Interviewer: What is the target?

Designer: An HMA (heavy-metal-associated) domain-containing protein from Chloroflexota, possibly just one domain of it. The binder is an 81-residue minibinder.

Interviewer: Here is the target sequence: MHQLIIFDIPALHCDGCIDSLKSVLENFPGISLVAGDLESLTLSVSYDESSITPEAIKLQLAAVGYVVAGTQFPNN

And here is the starting binder: SPVYVFRRMEGIIAEKESEDDDNYTFLVTDKDTGETLTMKVNKNNDFATKDLDKFAADDEVKAAALGPGTDYYAGLFIKAN

A model of the two together, with the target as the first chain:
Amino acid sequence: MHQLIIFDIPALHCDGCIDSLKSVLENFPGISLVAGDLESLTLSVSYDESSITPEAIKLQLAAVGYVVAGTQFPNN
Amino acid sequence: SPVYVFRRMEGIIAEKESEDDDNYTFLVTDKDTGETLTMKVNKNNDFATKDLDKFAADDEVKAAALGPGTDYYAGLFIKAN
Repeated sequence: MHQLIIFDIPALHCDGCIDSLKSVLENFPGISLVAGDLESLTLSVSYDESSITPEAIKLQLAAVGYVVAGTQFPNN
Repeated sequence: SPVYVFRRMEGIIAEKESEDDDNYTFLVTDKDTGETLTMKVNKNNDFATKDLDKFAADDEVKAAALGPGTDYYAGLFIKAN
């Protein structure tokens, strides 16, 4: 059961930043897609709800310097 | 499937256990708890020390990782000074 979540990340200012976060997050079991948008400063993540939580993802992002300021759930 | 939870720690490398195409695997002893954990670190992880292959036994690390029990996937894995 995969869910899509959008994290608002104010520090997300460059293409290299998105690539670095993708390499970290896509290595975790249960994460299948990571995509960033520099215009909106957001990171979209598809994850398996039975394997990982948004809270764990947010804590890991903060640990590498990318504090999440907000979350959004798009319509199914 | 196990639920992956966040762990931040400082540890000491016990050994470099293995390597595959995607990851290095280290055994790391948590300095505070004494637990020995398996830490998988992606070879392309920009938040890890760039010379991961130069980590050796007794080196100190600072890690932030996700995992159940003793098996972790590290997001942050750097030498502690």

Where is the site?

Designer: It spans the target's helical stretches from S20 to N27 and A56 to V64, plus loop residues F28, P29, S50 to I52 and Y66. All structures and binding outcomes here are computed, not measured.

Interviewer: The starting design is our incumbent. Would N42K, F47K and Y73W hurt how it sticks?

Designer: Yes, they're predicted to hurt. The binder's loop residue F47 rests against target S20, L21, V24, V64 and Y66, a largely hydrophobic patch where lysine reaches only the valines. Binder positions 42 and 23 lose their hydrogen bonds to target N27, and W73 loses target P29. Lysine seems a poor match for that patch, but the mutations aren't separated.

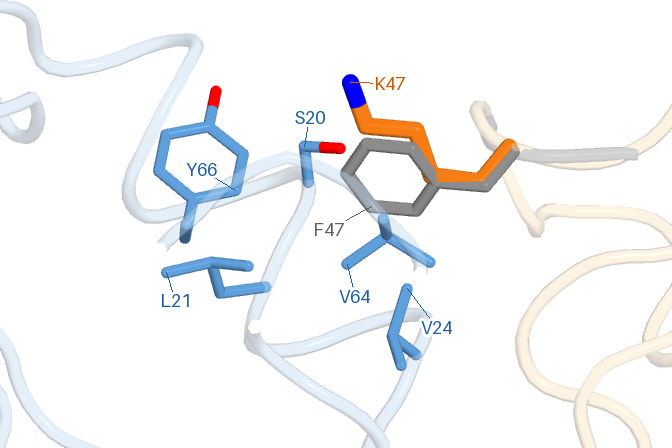
F47K beside target S20, L21, V24, V64 and Y66, with the old side chain gray, the new one orange and target residues blue. The close-ups each come from a single predicted structure, whose polar contacts are dashed; a bond that most other predictions lack is treated as absent in the text.

Interviewer: Do D46A and G75F make the binder stickier?

Designer: No, it's predicted to be less sticky. Alanine cannot make D46's hydrogen bond to target S20. On the fifth strand, F75 presses against target F28, Q60 and A63, where glycine made little contact, but the backbone hydrogen bonds from binder A64 and A65 to target Q60 disappear. The ring may crowd that region.

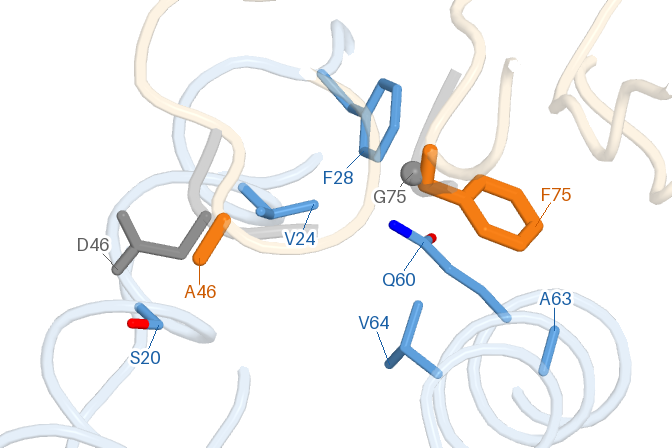
G75F and D46A with target S20, V24, F28, Q60, A63 and V64.

Interviewer: With P2V, R8N and N23I, is binding tighter or looser than the incumbent's?

Designer: Looser, in the prediction. Binder position 2 only grazes the target either way. The shorter N8 loses arginine's contact with target A63, and I23 has no polar side chain to hydrogen-bond with target N27. Binder A65 also loses its bond to target Q60.

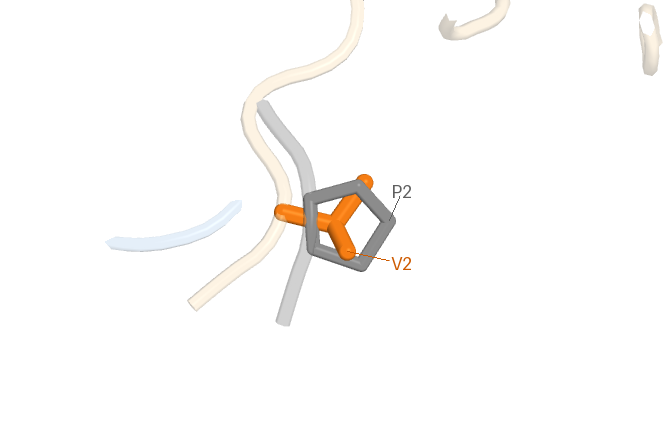
P2V, with no target residue close enough to be drawn.

Interviewer: How do F47P and L76K alter recognition of the target?

Designer: Predicted recognition worsens greatly, with no reliable bound arrangement. Binder F47 and L76 both touch target V64 in the incumbent. Proline removes the aromatic ring and constrains the loop, while lysine brings charge to a hydrophobic spot. Either could be responsible.

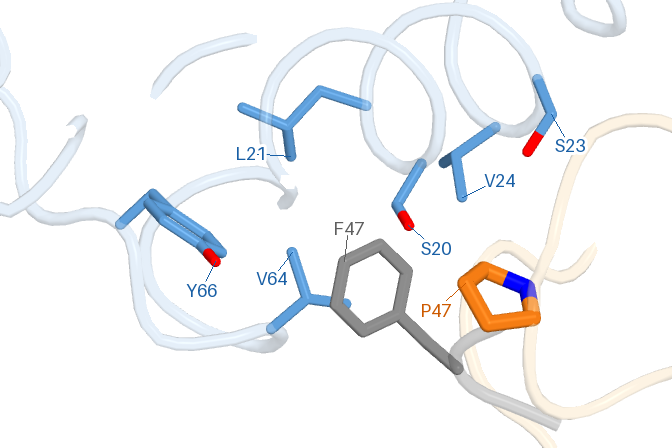
F47P laid onto the earlier design's pose, with target S20, L21, S23, V24, V64 and Y66.

Interviewer: Would L66M, A74E and L76F hurt binding?

Designer: Yes, they're predicted to hurt badly. Binder M66 keeps leucine's contacts with target F28, I52, A56 and Q60. E74 settles against target F28, and F76 extends beyond target V64 to V24, F28 and Q60. Yet binder N23 loses its hydrogen bond to target N27, and binder A64 and A65 lose theirs to target Q60. Extra bulk may be displacing those polar contacts.

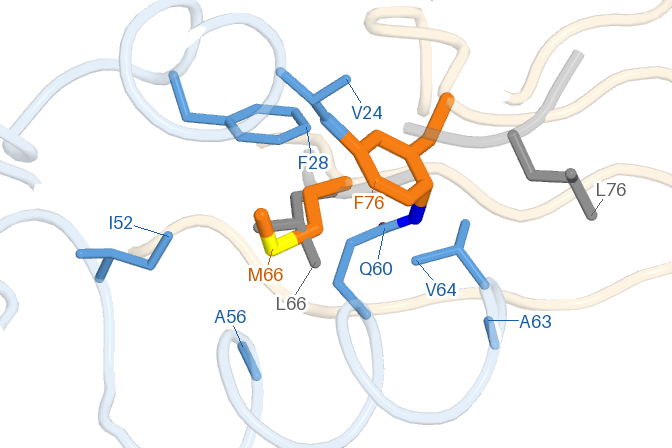
L66M and L76F with target V24, F28, I52, A56, Q60, A63 and V64.

Interviewer: Is a variant with N23D and L76K stickier?

Designer: No, it should be far less sticky, and its placement on the target is uncertain. Aspartate removes the hydrogen-bond donor from the binder side chain that meets target N27. Lysine again replaces the leucine beside target V64, which makes L76K a suspect, though it isn't isolated.

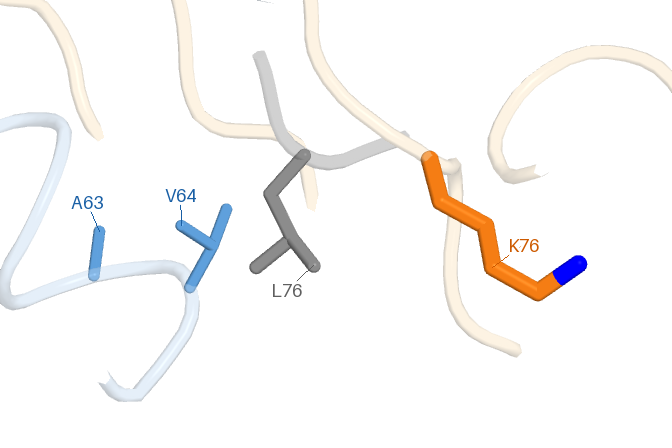
L76K laid onto the earlier design's pose, with target A63 and V64.

Interviewer: Do F47M, Y73H and A74M tighten or loosen binding?

Designer: They're expected to loosen it greatly, leaving no trustworthy pose to inspect. Flexible methionine replaces the binder's rigid ring at 47, and a smaller, more polar histidine replaces the tyrosine lying across target N27, F28 and P29. M74 adds bulk near target F28. Weakening both aromatic contacts together may be too much.

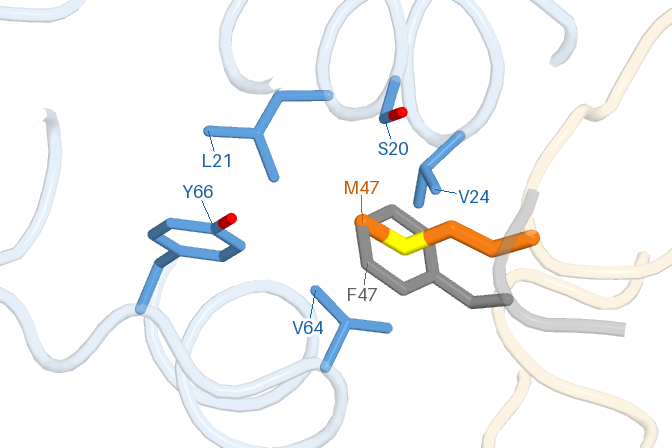
F47M with target S20, L21, V24, V64 and Y66.

Interviewer: What do Y4H, D46A and A65Y do to recognition?

Designer: Predicted recognition is about unchanged. In its loop, binder H4 keeps tyrosine's contact with target P29 and its backbone pairing with target S51, adding a hydrogen bond to that serine's backbone. Binder Y65 still bonds to target Q60 through its backbone, which needs no particular side chain. A46 gives up the bond to target S20, so that loss seems tolerable or offset here.

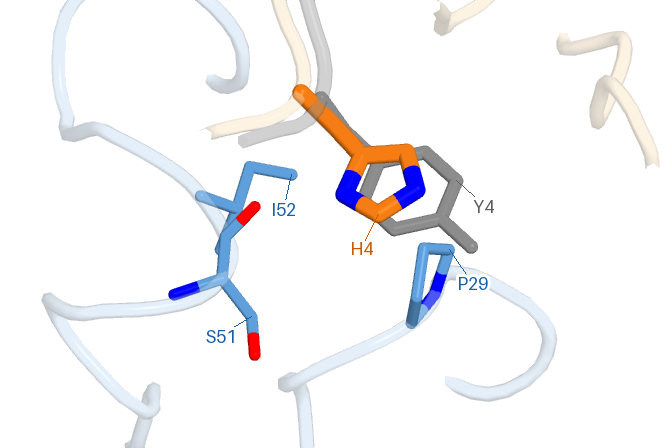
Y4H with target P29, S51 and I52.

Interviewer: Would D46H, F47I and Y73A hurt?

Designer: Yes, the prediction is weaker binding. Binder I47 reaches the same target residues as phenylalanine, though perhaps less snugly. H46 loses the hydrogen bond to target S20, and little A73 keeps only target F28, leaving N27 and P29 without tyrosine's cover.

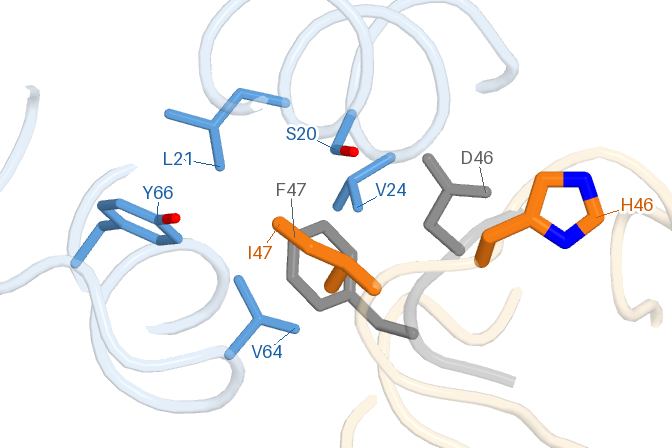
F47I and D46H with target S20, L21, V24, V64 and Y66.

Interviewer: Do N42K, N44D and Y73W make it stickier?

Designer: Yes, it's predicted to be stickier, and this variant becomes the incumbent. Binder K42, on the third strand, switches its hydrogen bond from target N27 to S23 while still leaning on N27. D44 bonds to target S23 through its side chain, where asparagine used its backbone. W73 covers target N27, F28 and P29, as tyrosine did, and binder N45 gains contact with target V24. The first variant shared N42K and Y73W, so the difference lies in keeping F47, adding D44, or both.

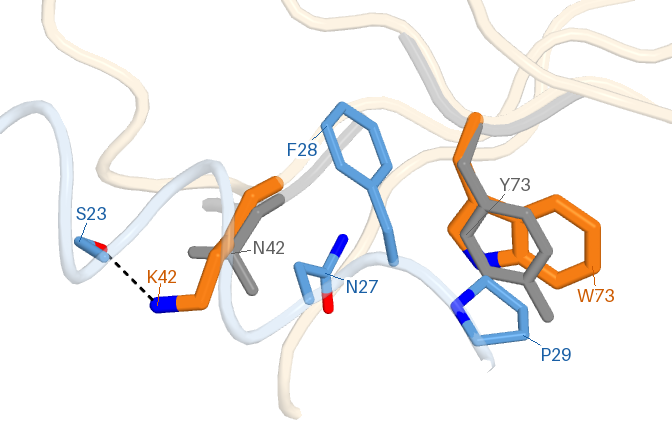
Y73W and N42K with target S23, N27, F28 and P29.

Interviewer: With F55L and D71E added, is binding tighter or looser?

Designer: Tighter, as modelled, so both mutations are carried forward. Neither binder position, in a loop and the fifth strand respectively, touches the target steadily before or after. The contacts don't explain the gain.

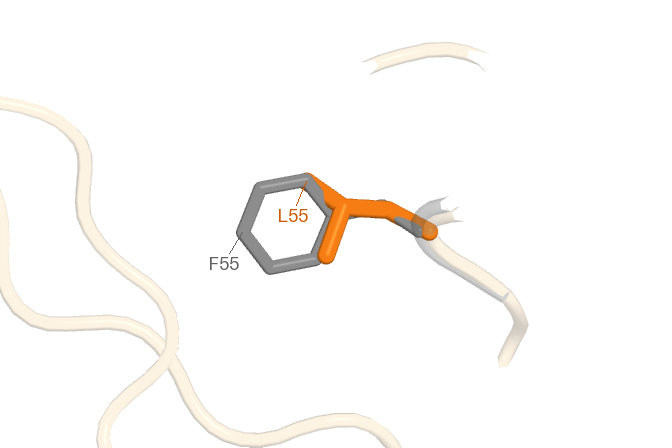
F55L, with no target residue near enough to be drawn.

Interviewer: How do N45D, F47L and A74Q affect recognition?

Designer: It's predicted to worsen sharply, and the variant finds no dependable pose. Aspartate puts charge where binder N45 meets hydrophobic target V24, leucine removes the ring from the same patch, and glutamine enlarges a position that only brushed target V24 and F28. Any could contribute.

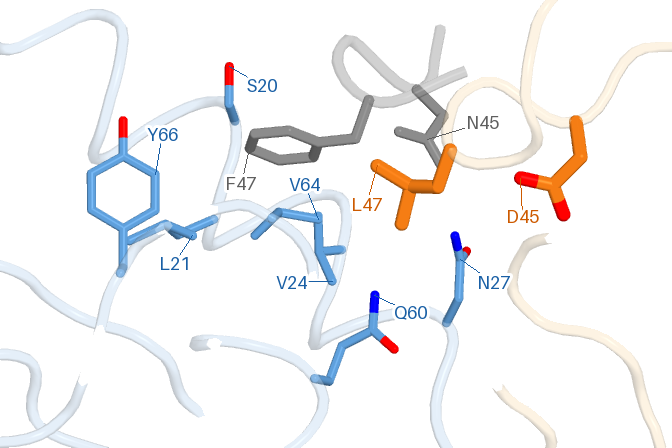
F47L and N45D with target S20, L21, V24, N27, Q60, V64 and Y66.

Interviewer: Would E17V, F47K and L76G hurt the binder's hold?

Designer: Yes, severely, by prediction, with no convincing bound structure. Binder E17 has no steady target contact to lose. Lysine again replaces the ring at 47. Binder L76 now only skims target Q60, A63 and V64, but glycine could destabilize its strand.

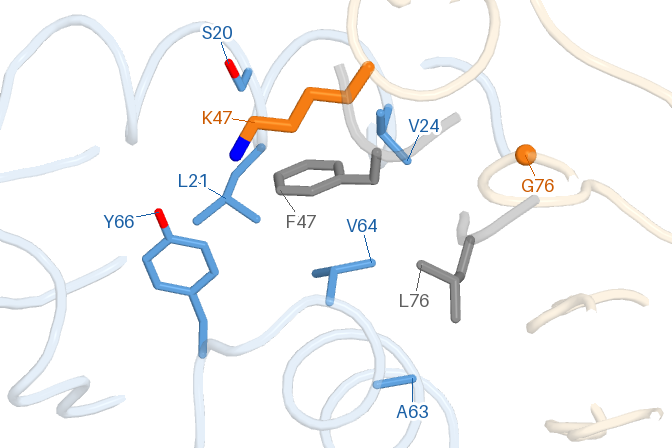
F47K and L76G laid onto the earlier design's pose, with target S20, L21, V24, A63, V64 and Y66.

Interviewer: Do F6R, L66A and A74I give a stickier binder?

Designer: No, a much less sticky one is predicted, and its docking is unresolved. Binder F6, on the first strand, lies against target L59, Q60 and A63, while L66, on the fourth, meets target F28, A56 and Q60. Charging one and shortening the other plausibly strips hydrophobic cover from that helix. I74 adds bulk near target V24 and F28.

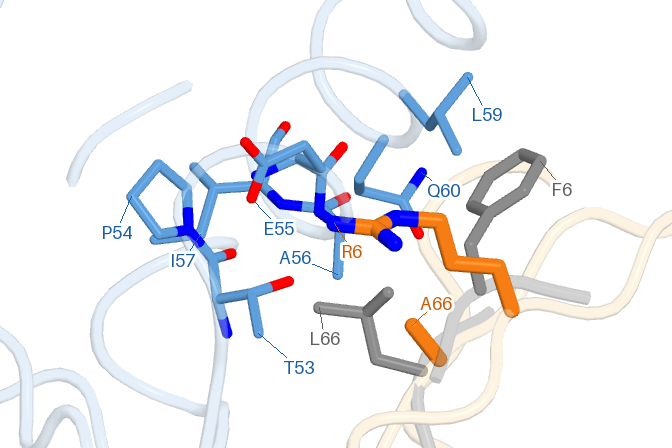
F6R and L66A laid onto the earlier design's pose, with target T53, P54, E55, A56, I57, L59 and Q60.

Interviewer: Is binding tighter or looser with N45A, F47Y and A74L?

Designer: Much looser, as computed. Binder A45 loses target V24, and Y47 touches only V24 out of phenylalanine's whole patch. Binder L74 and K42 gain backbone hydrogen bonds to target N27, but N23's bond to it goes, as do those from K42 and D44 to target S23. Tyrosine's hydroxyl may fit poorly, though the other mutations could also shift the binder.

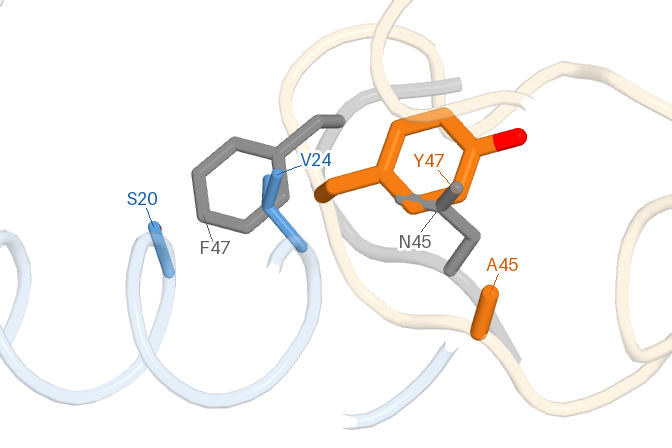
F47Y and N45A, with the old binder laid onto the new pose, beside target S20 and V24.

Interviewer: How do I13V, K40Y and P68A change recognition?

Designer: Predicted recognition improves, making this the incumbent. These binder positions lie in the first, third and fourth strands, and none contacts the target steadily in either form. Replacing a strand proline could help the fold, but that is conjecture.

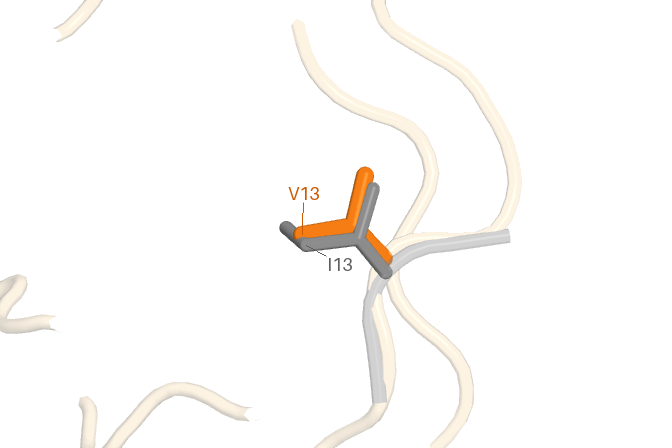
I13V, with no target residue within drawing range.

Interviewer: Would Y4K, F6L and K42W hurt?

Designer: Yes, binding is expected to weaken. Binder K4 keeps the backbone pairing with target S51, but the smaller L6 loses target A56 and A63. W42 lies against target N27 and F28, giving up lysine's hydrogen bond to S23. Binder D44 and N23 lose their bonds too, so the polar network around that helix seems disrupted.

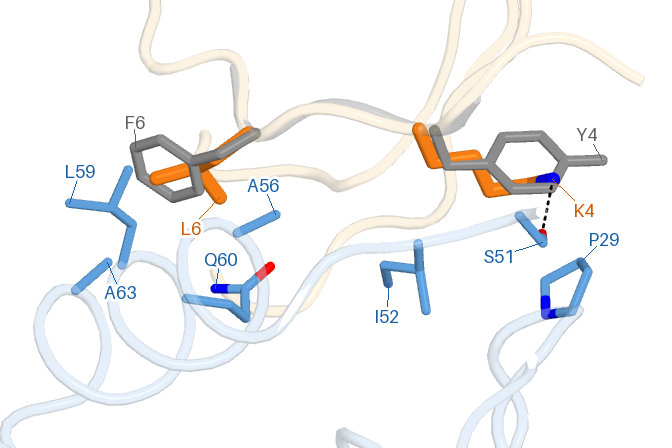
Y4K and F6L with target P29, S51, I52, A56, L59, Q60 and A63.

Interviewer: Do F47L and L66Y make it stickier?

Designer: No, the predicted hold is far weaker. Binder L47 keeps most of the patch but no longer reaches target Y66. The binder's own new tyrosine at 66 hydrogen-bonds to the backbone of target P29 but loses contact with Q60, and binder A65 loses its bond to Q60 too. One side chain may be too short and the other too bulky.

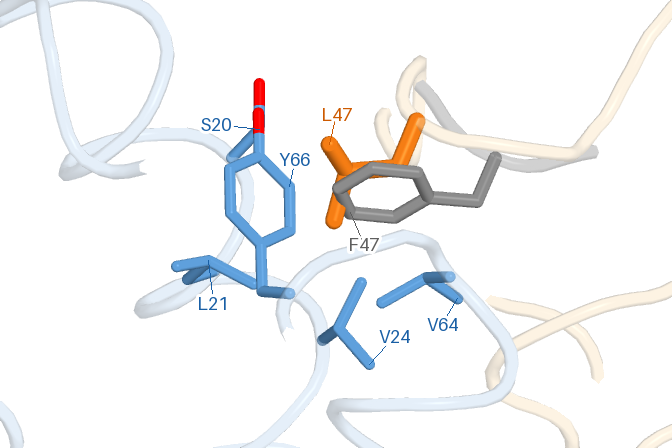
F47L with target S20, L21, V24, V64 and Y66.

Interviewer: Which design comes out best overall?

Designer: The one carrying I13V, K40Y, N42K, N44D, F55L, P68A, D71E and Y73W. It is predicted to bind far better than the start, with a confidently modelled interface.

Its sequence is: SPVYVFRRMEGIVAEKESEDDDNYTFLVTDKDTGETLTMYVKKDNDFATKDLDKLAADDEVKAAALGAGTEYWAGLFIKAN

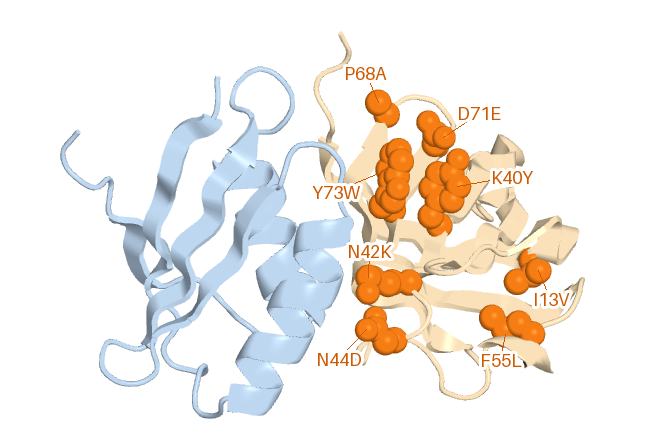
The whole final complex, with the target pale blue, the binder pale orange and side chains that differ from the start as orange spheres.

Interviewer: What does this target want from a binder?

Designer: The predictions favor phenylalanine at binder 47, against target S20, L21, V24, V64 and Y66. Every variant replacing it fares worse, though always with other mutations alongside. They also favor F6 along the target helix from A56 to A63, L66 between that helix and target F28, and a large aromatic at 73 over target N27, F28 and P29.

Around those hydrophobic contacts, they favor polar partners: binder K42 and D44 for target S23, N23 for target N27, and, less strictly, D46 for target S20. Backbone hydrogen bonds join binder 4 to target S51 and binder 64 and 65 to target Q60, and positions 4 and 65 appear to tolerate other side chains.

The predictions argue against charging or shrinking the hydrophobic anchors, and against enlarging binder positions 74 to 76, where added contacts tend to come with lost hydrogen bonds. Positions away from the interface are worth exploring, since mutations there can improve predicted binding too.